# Shaping a nanobody against a plasmid replication-relaxation protein

The target is a Bacillaceae protein involved in plasmid replication and relaxation, possibly just one domain of it.

Target sequence: MEEYLNVYKDGENIYYLNSKGREAVNCLKVRKKTTTIEHYLMRNYLYITLGCPANWRNEIQIINGKDKDKIICRTDALIDNSGAYTIIEVDNEQKMNENIKKIDRYRELIKRKAFGRFASVPKFIWITKTEYRRNELLKASEGLNVTVYLLSDFKNRGK

Starting nanobody: QVQLQESGGGLVQAGGSLRLSCAASERLSSILSVGWFRQGPGKEREFAAAISLLIGNTYYADSVKGRFTISRDNDKNTVYLQMNSLKPDDTAVYYCAARVTLGPFIPGRPSSYDYWGQGTQVTVSS

Here is the predicted structure of the unmutated complex.
């Protein structure tokens, strides 16, 4: 995948799809790609700052329960450190109520011990775009082990 | 501004154990990673071990894998290096280092770390 990314520098490193990445994704989606590209760039900032961990897996779906009790959460990424999970979430332009519903699903998964009977409660790392959105995510995540970064935190740390 | 203080060094016979401590002036929750480096007599400083405090991942140099264990105690703002089966070649000044800056992280690279302790001497006799 590194062959599909370029680094753009305007006072900071910004990673984006190069021409090979755009060809792989289909030309018809170029305008929608701007939003999709930013989502993947935000996730990639976390991946890189965490040391490109070998135990990082993208887009893991967590399923628990049956029928009307069934809960499905798709993570943006999951880090599995021998049952100590870290869940990565990217909030680019999602409606905040959808983020809040997702957090509520995570709370229920924790209550059900869906991450394992002996596993620690997972840690959550979010990246978002504005201070307002960070504050909303923190409010919704009260009591959870959560860190929320702003995209600008990475842009302003080039030194 | 993070100040780091190493302790727990000393003289130990080959085959013995020591536990080094790295006490931080800030809460560990404000630190992204902690690394241990060492510099033996007449040698370049080399990587020994690191822990990502965000995700719990640990990293070890090949020369210490299976013998050294890095861990943390959040309540004491301290990271530990448990050193077992010590060899004379482990003789060095051991430095802890803290990373607080977001950006690319390479655990074994000294430039990934922002703050350094003053070191503690470990001497392993035959």
């Amino acid at each position: 995948m590194e062959e599909y990314l370029n680094v753009y520098k305007d006072g900071e490193n910004i990673y984006y799809l190069n021409s090979k990445g755009r060809e792989a994704v289909n030309c018809l989606k170029v305008r929608k790609k701007t939003t999709t590209i930013e989502h993947y760039l935000m996730r990639n900032y976390l991946y890189i700052t965490l040391g490109c961990p070998a135990n990082w897996r993208n887009e893991i779906q967590i399923i628990n329960g049956k029928d009307k009790d069934k809960i499905i959460c798709r993570t943006d990424a999951l880090i599995d450190n021998s049952g100590a999970y870290t869940i990565i979430e990217v909030d680019n332009e999602q409606k905040m109520n959808e983020n809040i519903k997702k957090i509520d699903r995570y709370r229920e998964l924790i209550k059900r011990k869906a991450f394992g009977r002996f596993a620690s409660v997972p840690k959550f790392i979010w990246i978002t775009k504005t201070e307002y959105r960070r504050n909303e995510l923190l409010k919704a995540s009260e009591g959870l082990n959560v860190t929320v970064y702003l995209l600008s935190d990475f842009k302003n740390r080039g030194k | 501004q993070v100040q780091l203080q190493e302790s727990g060094g000393g003289l130990v016979q080959a085959g013995g154990s020591l536990r080094l401590s790295c006490a931080a002036s800030e809460r560990l929750s404000s630190i992204l990673s902690v690394g241990w480096f060492r510099q033996g007599p007449g040698k370049e400083r080399e990587f020994a071990a690191a822990i990502s405090l965000l995700i719990g991942n640990t990293y070890y140099a090949d020369s210490v894998k299976g013998r050294f264990t890095i861990s943390r105690d959040n309540d004491k703002n301290t990271v530990y290096l448990q050193m077992n089966s010590l060899k004379p070649d482990d003789t060095a000044v051991y430095y802890c280092a803290a990373r607080v800056t977001l950006g690319p992280f390479i655990p074994g690279r000294p430039s990934s770390y922002d703050y350094w302790g003053q070191g503690t001497q470990v001497t392993v006799s035959s």

The site combines a helical stretch around the target's Ile48, Thr49 and Leu50, strand residues including Ile79, Asn81 and Tyr149, and a tail around Phe154 and Arg157. The binder approaches with its CDR2 and CDR3 loops. Numbering runs sequentially along each chain, without an antibody scheme.

All structures and binding changes here are computed, and none is confirmed by measurement. Each candidate is built on the best design so far and compared with it.

## Candidate 1

The binder takes lysine in place of Arg99, a CDR3 residue that hydrogen-bonds to the side chain and backbone of the target's Thr49. The predicted verdict is an equivalent binder, and arginine stays. Lysine only brushes Thr49, which suggests those bonds are dispensable when a long, positive side chain remains.

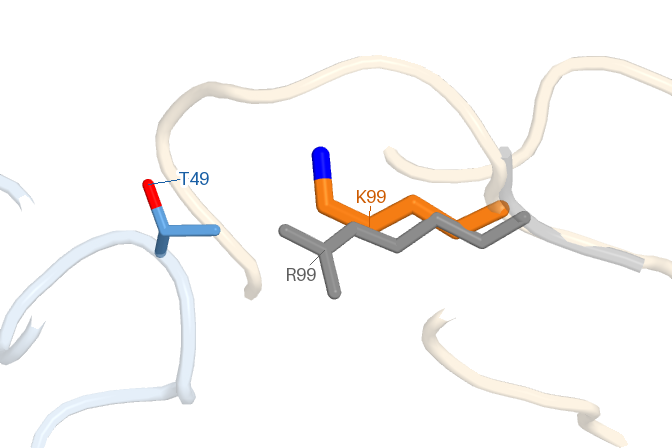
Lysine in place of Arg99 beside Thr49, with the old side chain gray, the new one orange and the target blue. The close-ups each come from a single predicted structure, whose polar contacts are dashed; some don't hold up in repeat predictions, and the text doesn't count them.

## Candidate 2

Threonine comes in place of Asn57 in CDR2, and valine in place of Gly103 in CDR3. The asparagine hydrogen-bonds to the target's Asn55 and Asn81, and the glycine's backbone to its Thr49. The modelled grip loosens, so neither is kept. Thr57 merely grazes its neighbors, while Val103 lies against the target's Lys159. Lost hydrogen bonds may be responsible, but either substitution could be at fault.

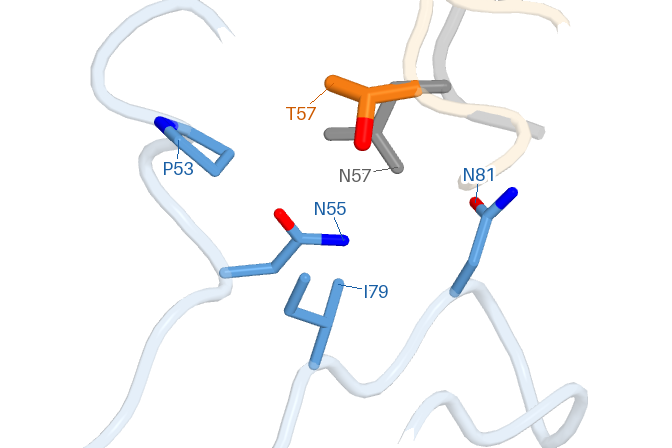
Threonine in place of Asn57, near the target's Pro53, Asn55, Ile79 and Asn81.

## Candidate 3

This variant has asparagine in place of Thr101, which rests on the target's Arg157, and arginine in place of Gly103, whose backbone bonds to its Thr49. It is predicted to be a stronger binder, and both substitutions carry forward. Arg103 keeps the backbone bond and takes over the Arg157 contact, while Asn101 skims Thr49. The binder's Leu102 gains a backbone bond to Thr49 too. CDR3 may sit better, though neither substitution can be credited alone.

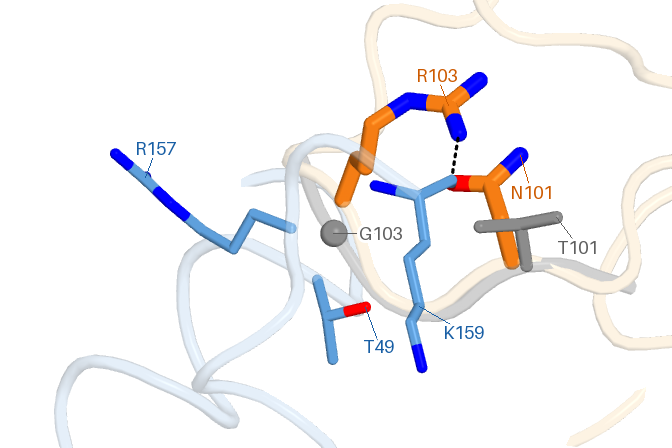
Asparagine in place of Thr101 and arginine in place of Gly103, with the target's Thr49, Arg157 and Lys159.

## Candidate 4

Next is serine in place of Arg99, still hydrogen-bonded to the target's Thr49. The prediction is a step back, and arginine remains. Serine makes no lasting contact, and the binder's Leu102 and Arg103 lose their backbone bonds to Thr49. Since lysine is tolerated, length or positive charge probably helps position this loop.

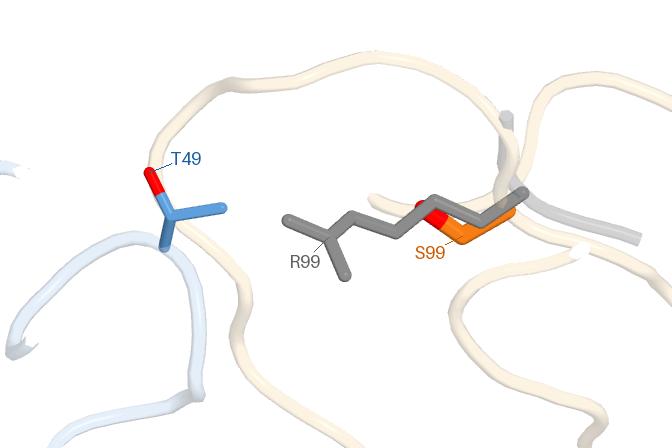
Serine in place of Arg99, beside the target's Thr49.

## Candidate 5

In CDR2, Ile55 nestles against the target's Leu50, Pro53 and Ile79, with a backbone bond to its Asn81. Were the binder to take threonine in place of Ile55, the expected result would be a large loss of binding. No reliable bound arrangement emerges, and isoleucine stays. A smaller, polar side chain likely suits this greasy patch poorly.

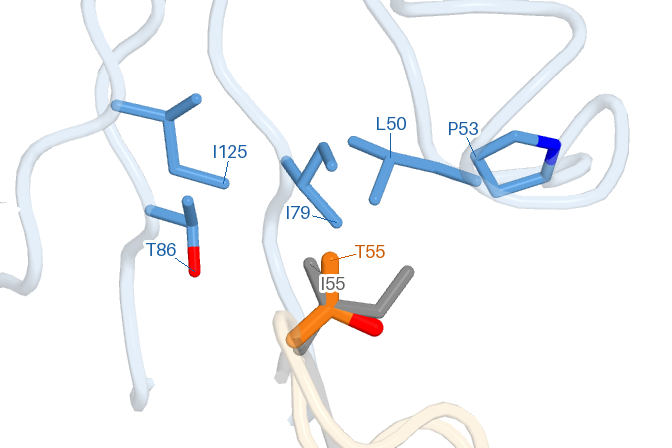
Threonine in place of Ile55, among the target's Leu50, Pro53, Ile79, Thr86 and Ile125.

## Candidate 6

Phe105 in CDR3 covers the target's Leu50 and Gly51 and bonds backbone to backbone with its Ile48. With tryptophan in place of Phe105, the target is predicted to be held more tightly, and this becomes the best design so far. Those contacts persist, and the binder's Leu54 settles against Leu50. The broader ring plausibly buries more surface.

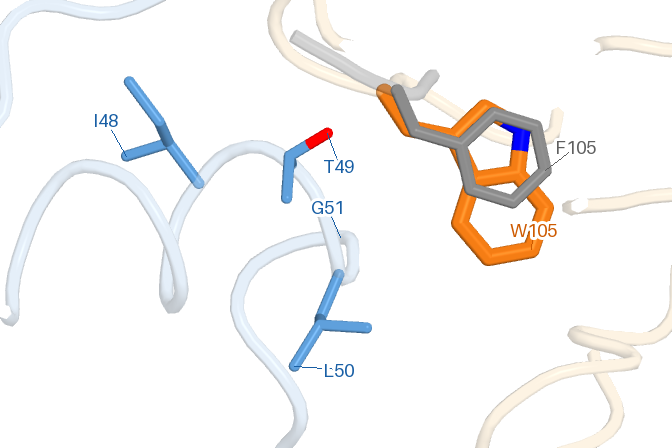
Tryptophan in place of Phe105, beside the target's Ile48, Thr49, Leu50 and Gly51.

## Candidate 7

Here histidine stands in place of Asn57, which hydrogen-bonds to the target's Asn55. The computed verdict is a badly impaired binder, so asparagine is retained. The complex cannot be modelled with confidence. A ring may be a poor substitute for the compact amide.

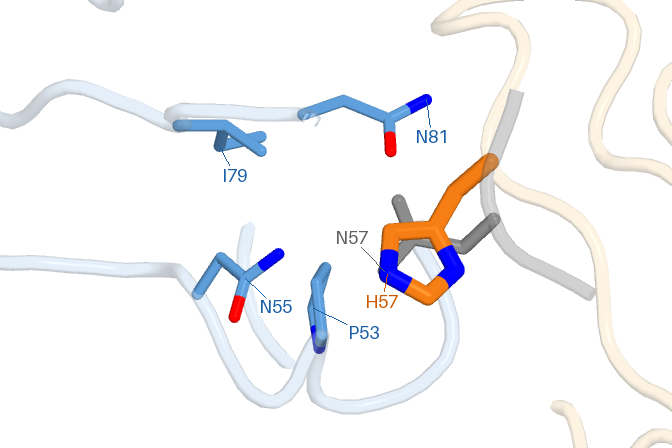
Histidine in place of Asn57, near the target's Pro53, Asn55, Ile79 and Asn81.

## Candidate 8

The binder is altered by asparagine in place of Ser52, a CDR2 residue with no persistent target contact. Its predicted grip weakens, and serine stays. Asparagine only grazes the target's Leu50, so the contacts offer no clear explanation.

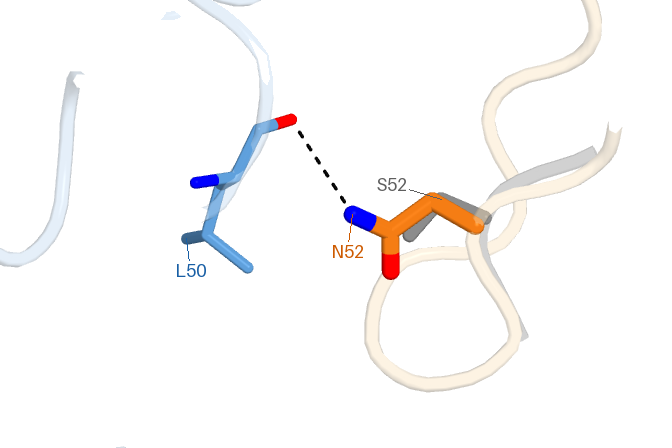
Asparagine in place of Ser52, near the target's Leu50.

## Candidate 9

This variant carries valine in place of Leu54, which leans on the target's Leu50 and Ile125 and bonds through its backbone to Lys123. Modelled binding is about the same, so leucine remains. Valine gives up Ile125 but keeps the rest, suggesting that the extra reach matters little.

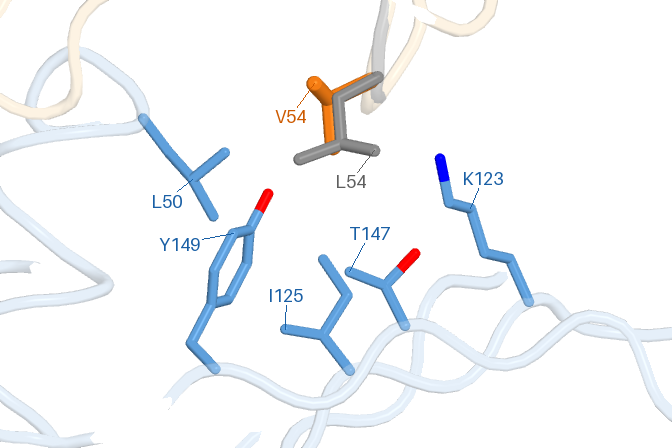
Valine in place of Leu54, with the target's Leu50, Lys123, Ile125, Thr147 and Tyr149.

## Candidate 10

Now comes glycine in place of Ile55, which contacts the target's Leu50, Pro53, Ile79, Thr86 and Asn81. The prediction is a steep regression, and the substitution is dropped. No trustworthy pose is found. As with threonine, the likely cause is lost hydrophobic bulk.

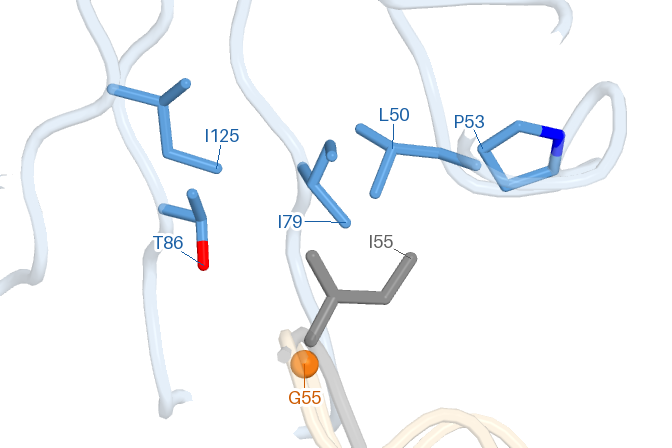
Glycine in place of Ile55, overlaid on the earlier design's pose by the target's Leu50, Pro53, Ile79, Thr86 and Ile125.

## Candidate 11

Suppose the binder takes both asparagine in place of Ser52, which has no steady partner, and valine in place of Leu54, which touches the target's Leu50, Lys123 and Ile125. The expected result is a loss of binding, and neither is adopted. Asn52 now hydrogen-bonds to Leu50's backbone, while Val54 again loses Ile125. The single substitutions point to asparagine as the liability, despite its new bond.

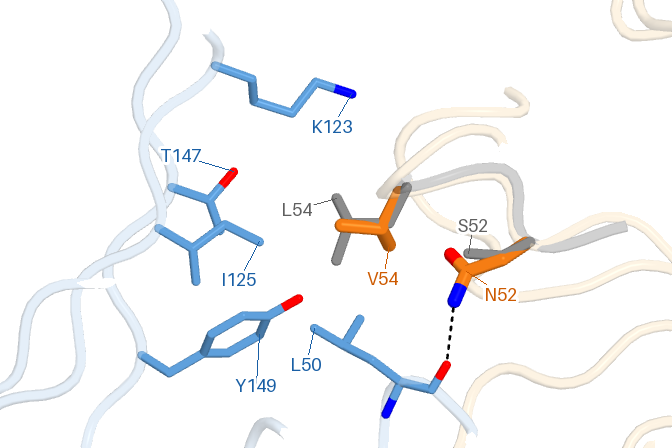
Asparagine in place of Ser52 and valine in place of Leu54, near the target's Leu50, Lys123 and Ile125.

## Candidate 12

This candidate puts valine in place of Leu54, alanine in place of Arg103 and threonine in place of Ile106. The leucine sits on the target's Leu50 and Ile125, the arginine's backbone bonds to its Thr49, and the isoleucine has no regular contact. The target is predicted to be held more tightly, and all three carry forward.

Val54 keeps Leu50, and Thr106 stays clear of the target. Ala103 tucks against the target's Lys155 and Arg157, while the binder's Asn101 and Leu102 also engage Lys155, the latter backbone to backbone. Removing a positive charge beside this basic tail may help. Valine alone is neutral, but the other substitutions are never separated.

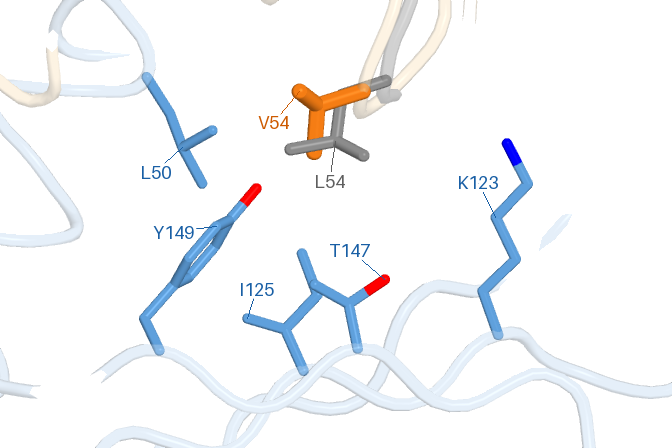
Valine in place of Leu54, with the target's Leu50, Lys123, Ile125, Thr147 and Tyr149.

## Candidate 13

The substitution is aspartate in place of Asn57, the partner of the target's Asn55. The predicted verdict is a much poorer binder, so asparagine stays. Aspartate bonds to the target's Asn81 instead, and the binder's Val54 and Ile55 lose their backbone bonds. Unlike an amide, a carboxylate cannot donate a hydrogen bond, which may unsettle CDR2.

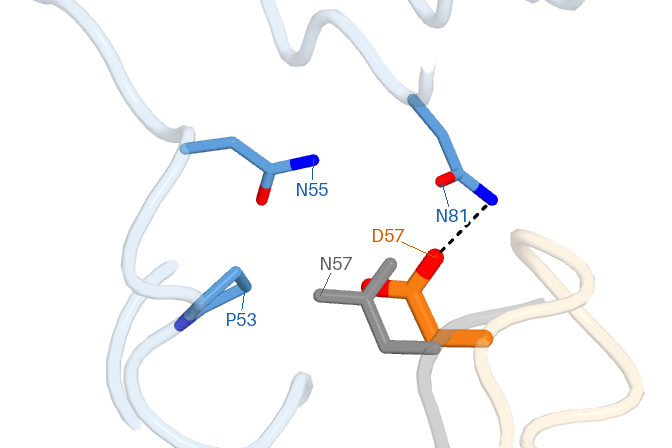
Aspartate in place of Asn57, near the target's Pro53, Asn55 and Asn81.

## Candidate 14

The binder receives aspartate in place of Gly56, histidine in place of Asn57 and tryptophan in place of Asn101. The originals respectively graze the target's Asn81, bond to its Asn55 and rest on its Lys155. The modelled grip slackens, and none is kept. Asp56's backbone gains a bond to Asn81 as Ile55's loses one, His57 makes only glancing contact, and Trp101 still meets Lys155. Histidine is a suspect, given candidate 7, but is not isolated here.

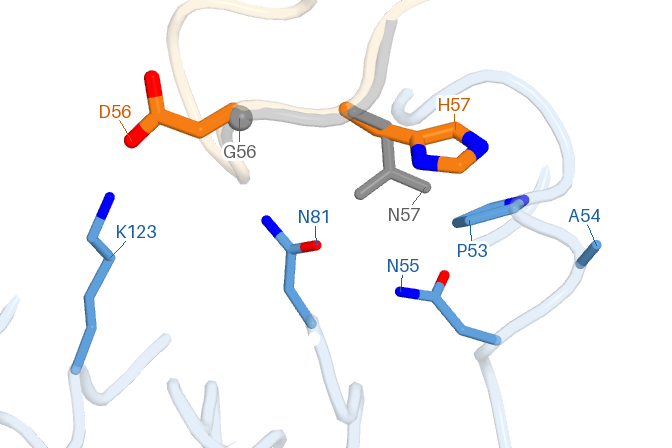
Aspartate in place of Gly56 and histidine in place of Asn57, near the target's Pro53, Asn55 and Asn81.

## Candidate 15

This CDR3 variant has isoleucine in place of Leu102, proline in place of Ser112 and asparagine in place of Asp114. The leucine touches the target's Thr49, Tyr149, Asp153 and Phe154 and bonds to its Lys155 backbone. The serine's backbone bonds to the target's Arg157, with which the aspartate forms a salt bridge.

The variant is predicted to be a far weaker binder and is set aside. Ile102 loses Thr49 and trades Lys155 for a backbone bond to Arg157, while Pro112 and Asn114 lose steady contact. A disrupted hold on the tail is the likely cause, though the blame cannot be divided.

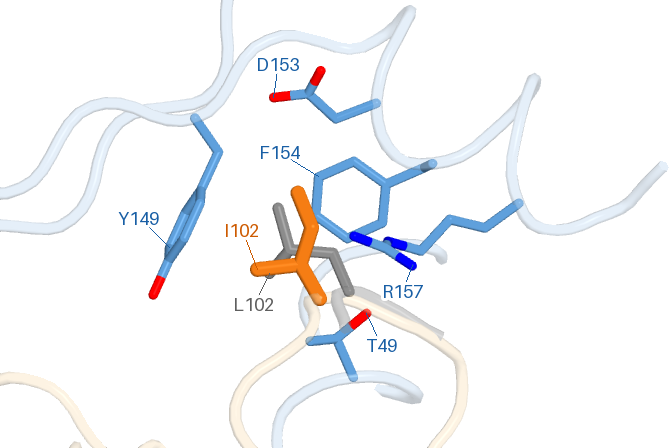
Isoleucine in place of Leu102, with the target's Thr49, Tyr149, Asp153, Phe154 and Arg157.

## Candidate 16

Starting residues return, with leucine in place of Val54, threonine in place of Asn101 and glycine in place of Ala103. The valine contacts the target's Leu50 and Lys123, and the others its Lys155, with alanine also touching Arg157. The prediction is a regression, so none is adopted. Leu54 keeps only Leu50, Thr101 brushes Arg157, and Gly103 bonds to Thr49. CDR3 lets go of Lys155, which plausibly explains the decline.

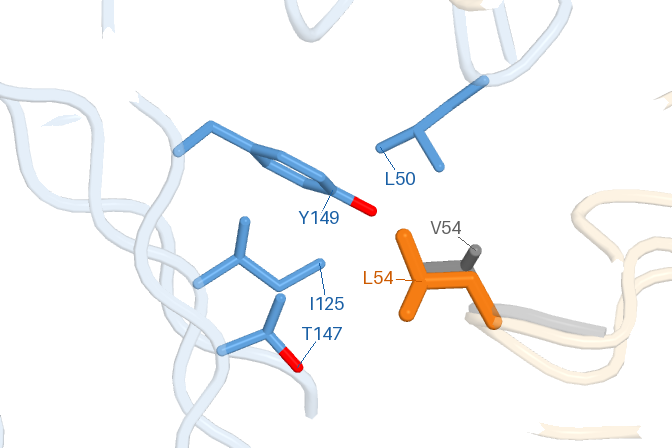
Leucine in place of Val54, with the target's Leu50, Ile125, Thr147 and Tyr149.

## What the target wants

The best design overall is candidate 12, predicted to bind far better than the start. It carries Val54, Asn101, Ala103, Trp105 and Thr106.

Final sequence: QVQLQESGGGLVQAGGSLRLSCAASERLSSILSVGWFRQGPGKEREFAAAISLVIGNTYYADSVKGRFTISRDNDKNTVYLQMNSLKPDDTAVYYCAARVNLAPWTPGRPSSYDYWGQGTQVTVSS

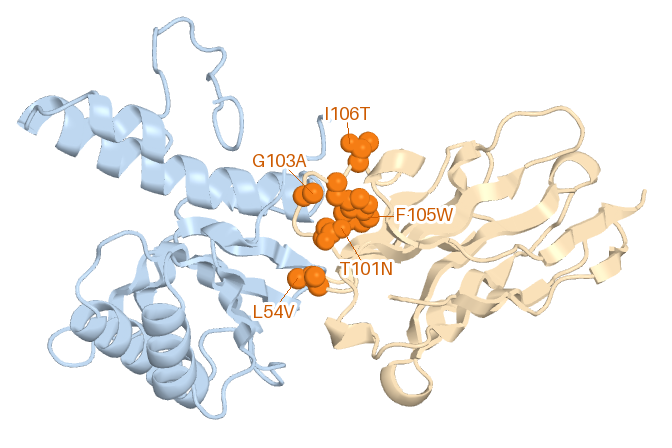
The final complex, with the target pale blue, the binder pale orange and side chains that differ from the start as orange spheres.

In CDR2, the predictions favor hydrophobic Ile55 on the target's Leu50, Pro53 and Ile79, and the neutral amide of Asn57 facing the target's Asn55. Position 54 accepts leucine or valine.

In CDR3, they favor a long, positive side chain at 99 and a broad aromatic at 105, over the target's Leu50 and Gly51. With evidence only from combined substitutions, they also favor Leu102 against the target's Tyr149 and Phe154, Asn101 and a small Ala103 by its Lys155, and Ser112 and acidic Asp114 holding its Arg157.

They argue against asparagine at 52, serine at 99 and, most strongly, threonine or glycine at 55 and histidine or aspartate at 57.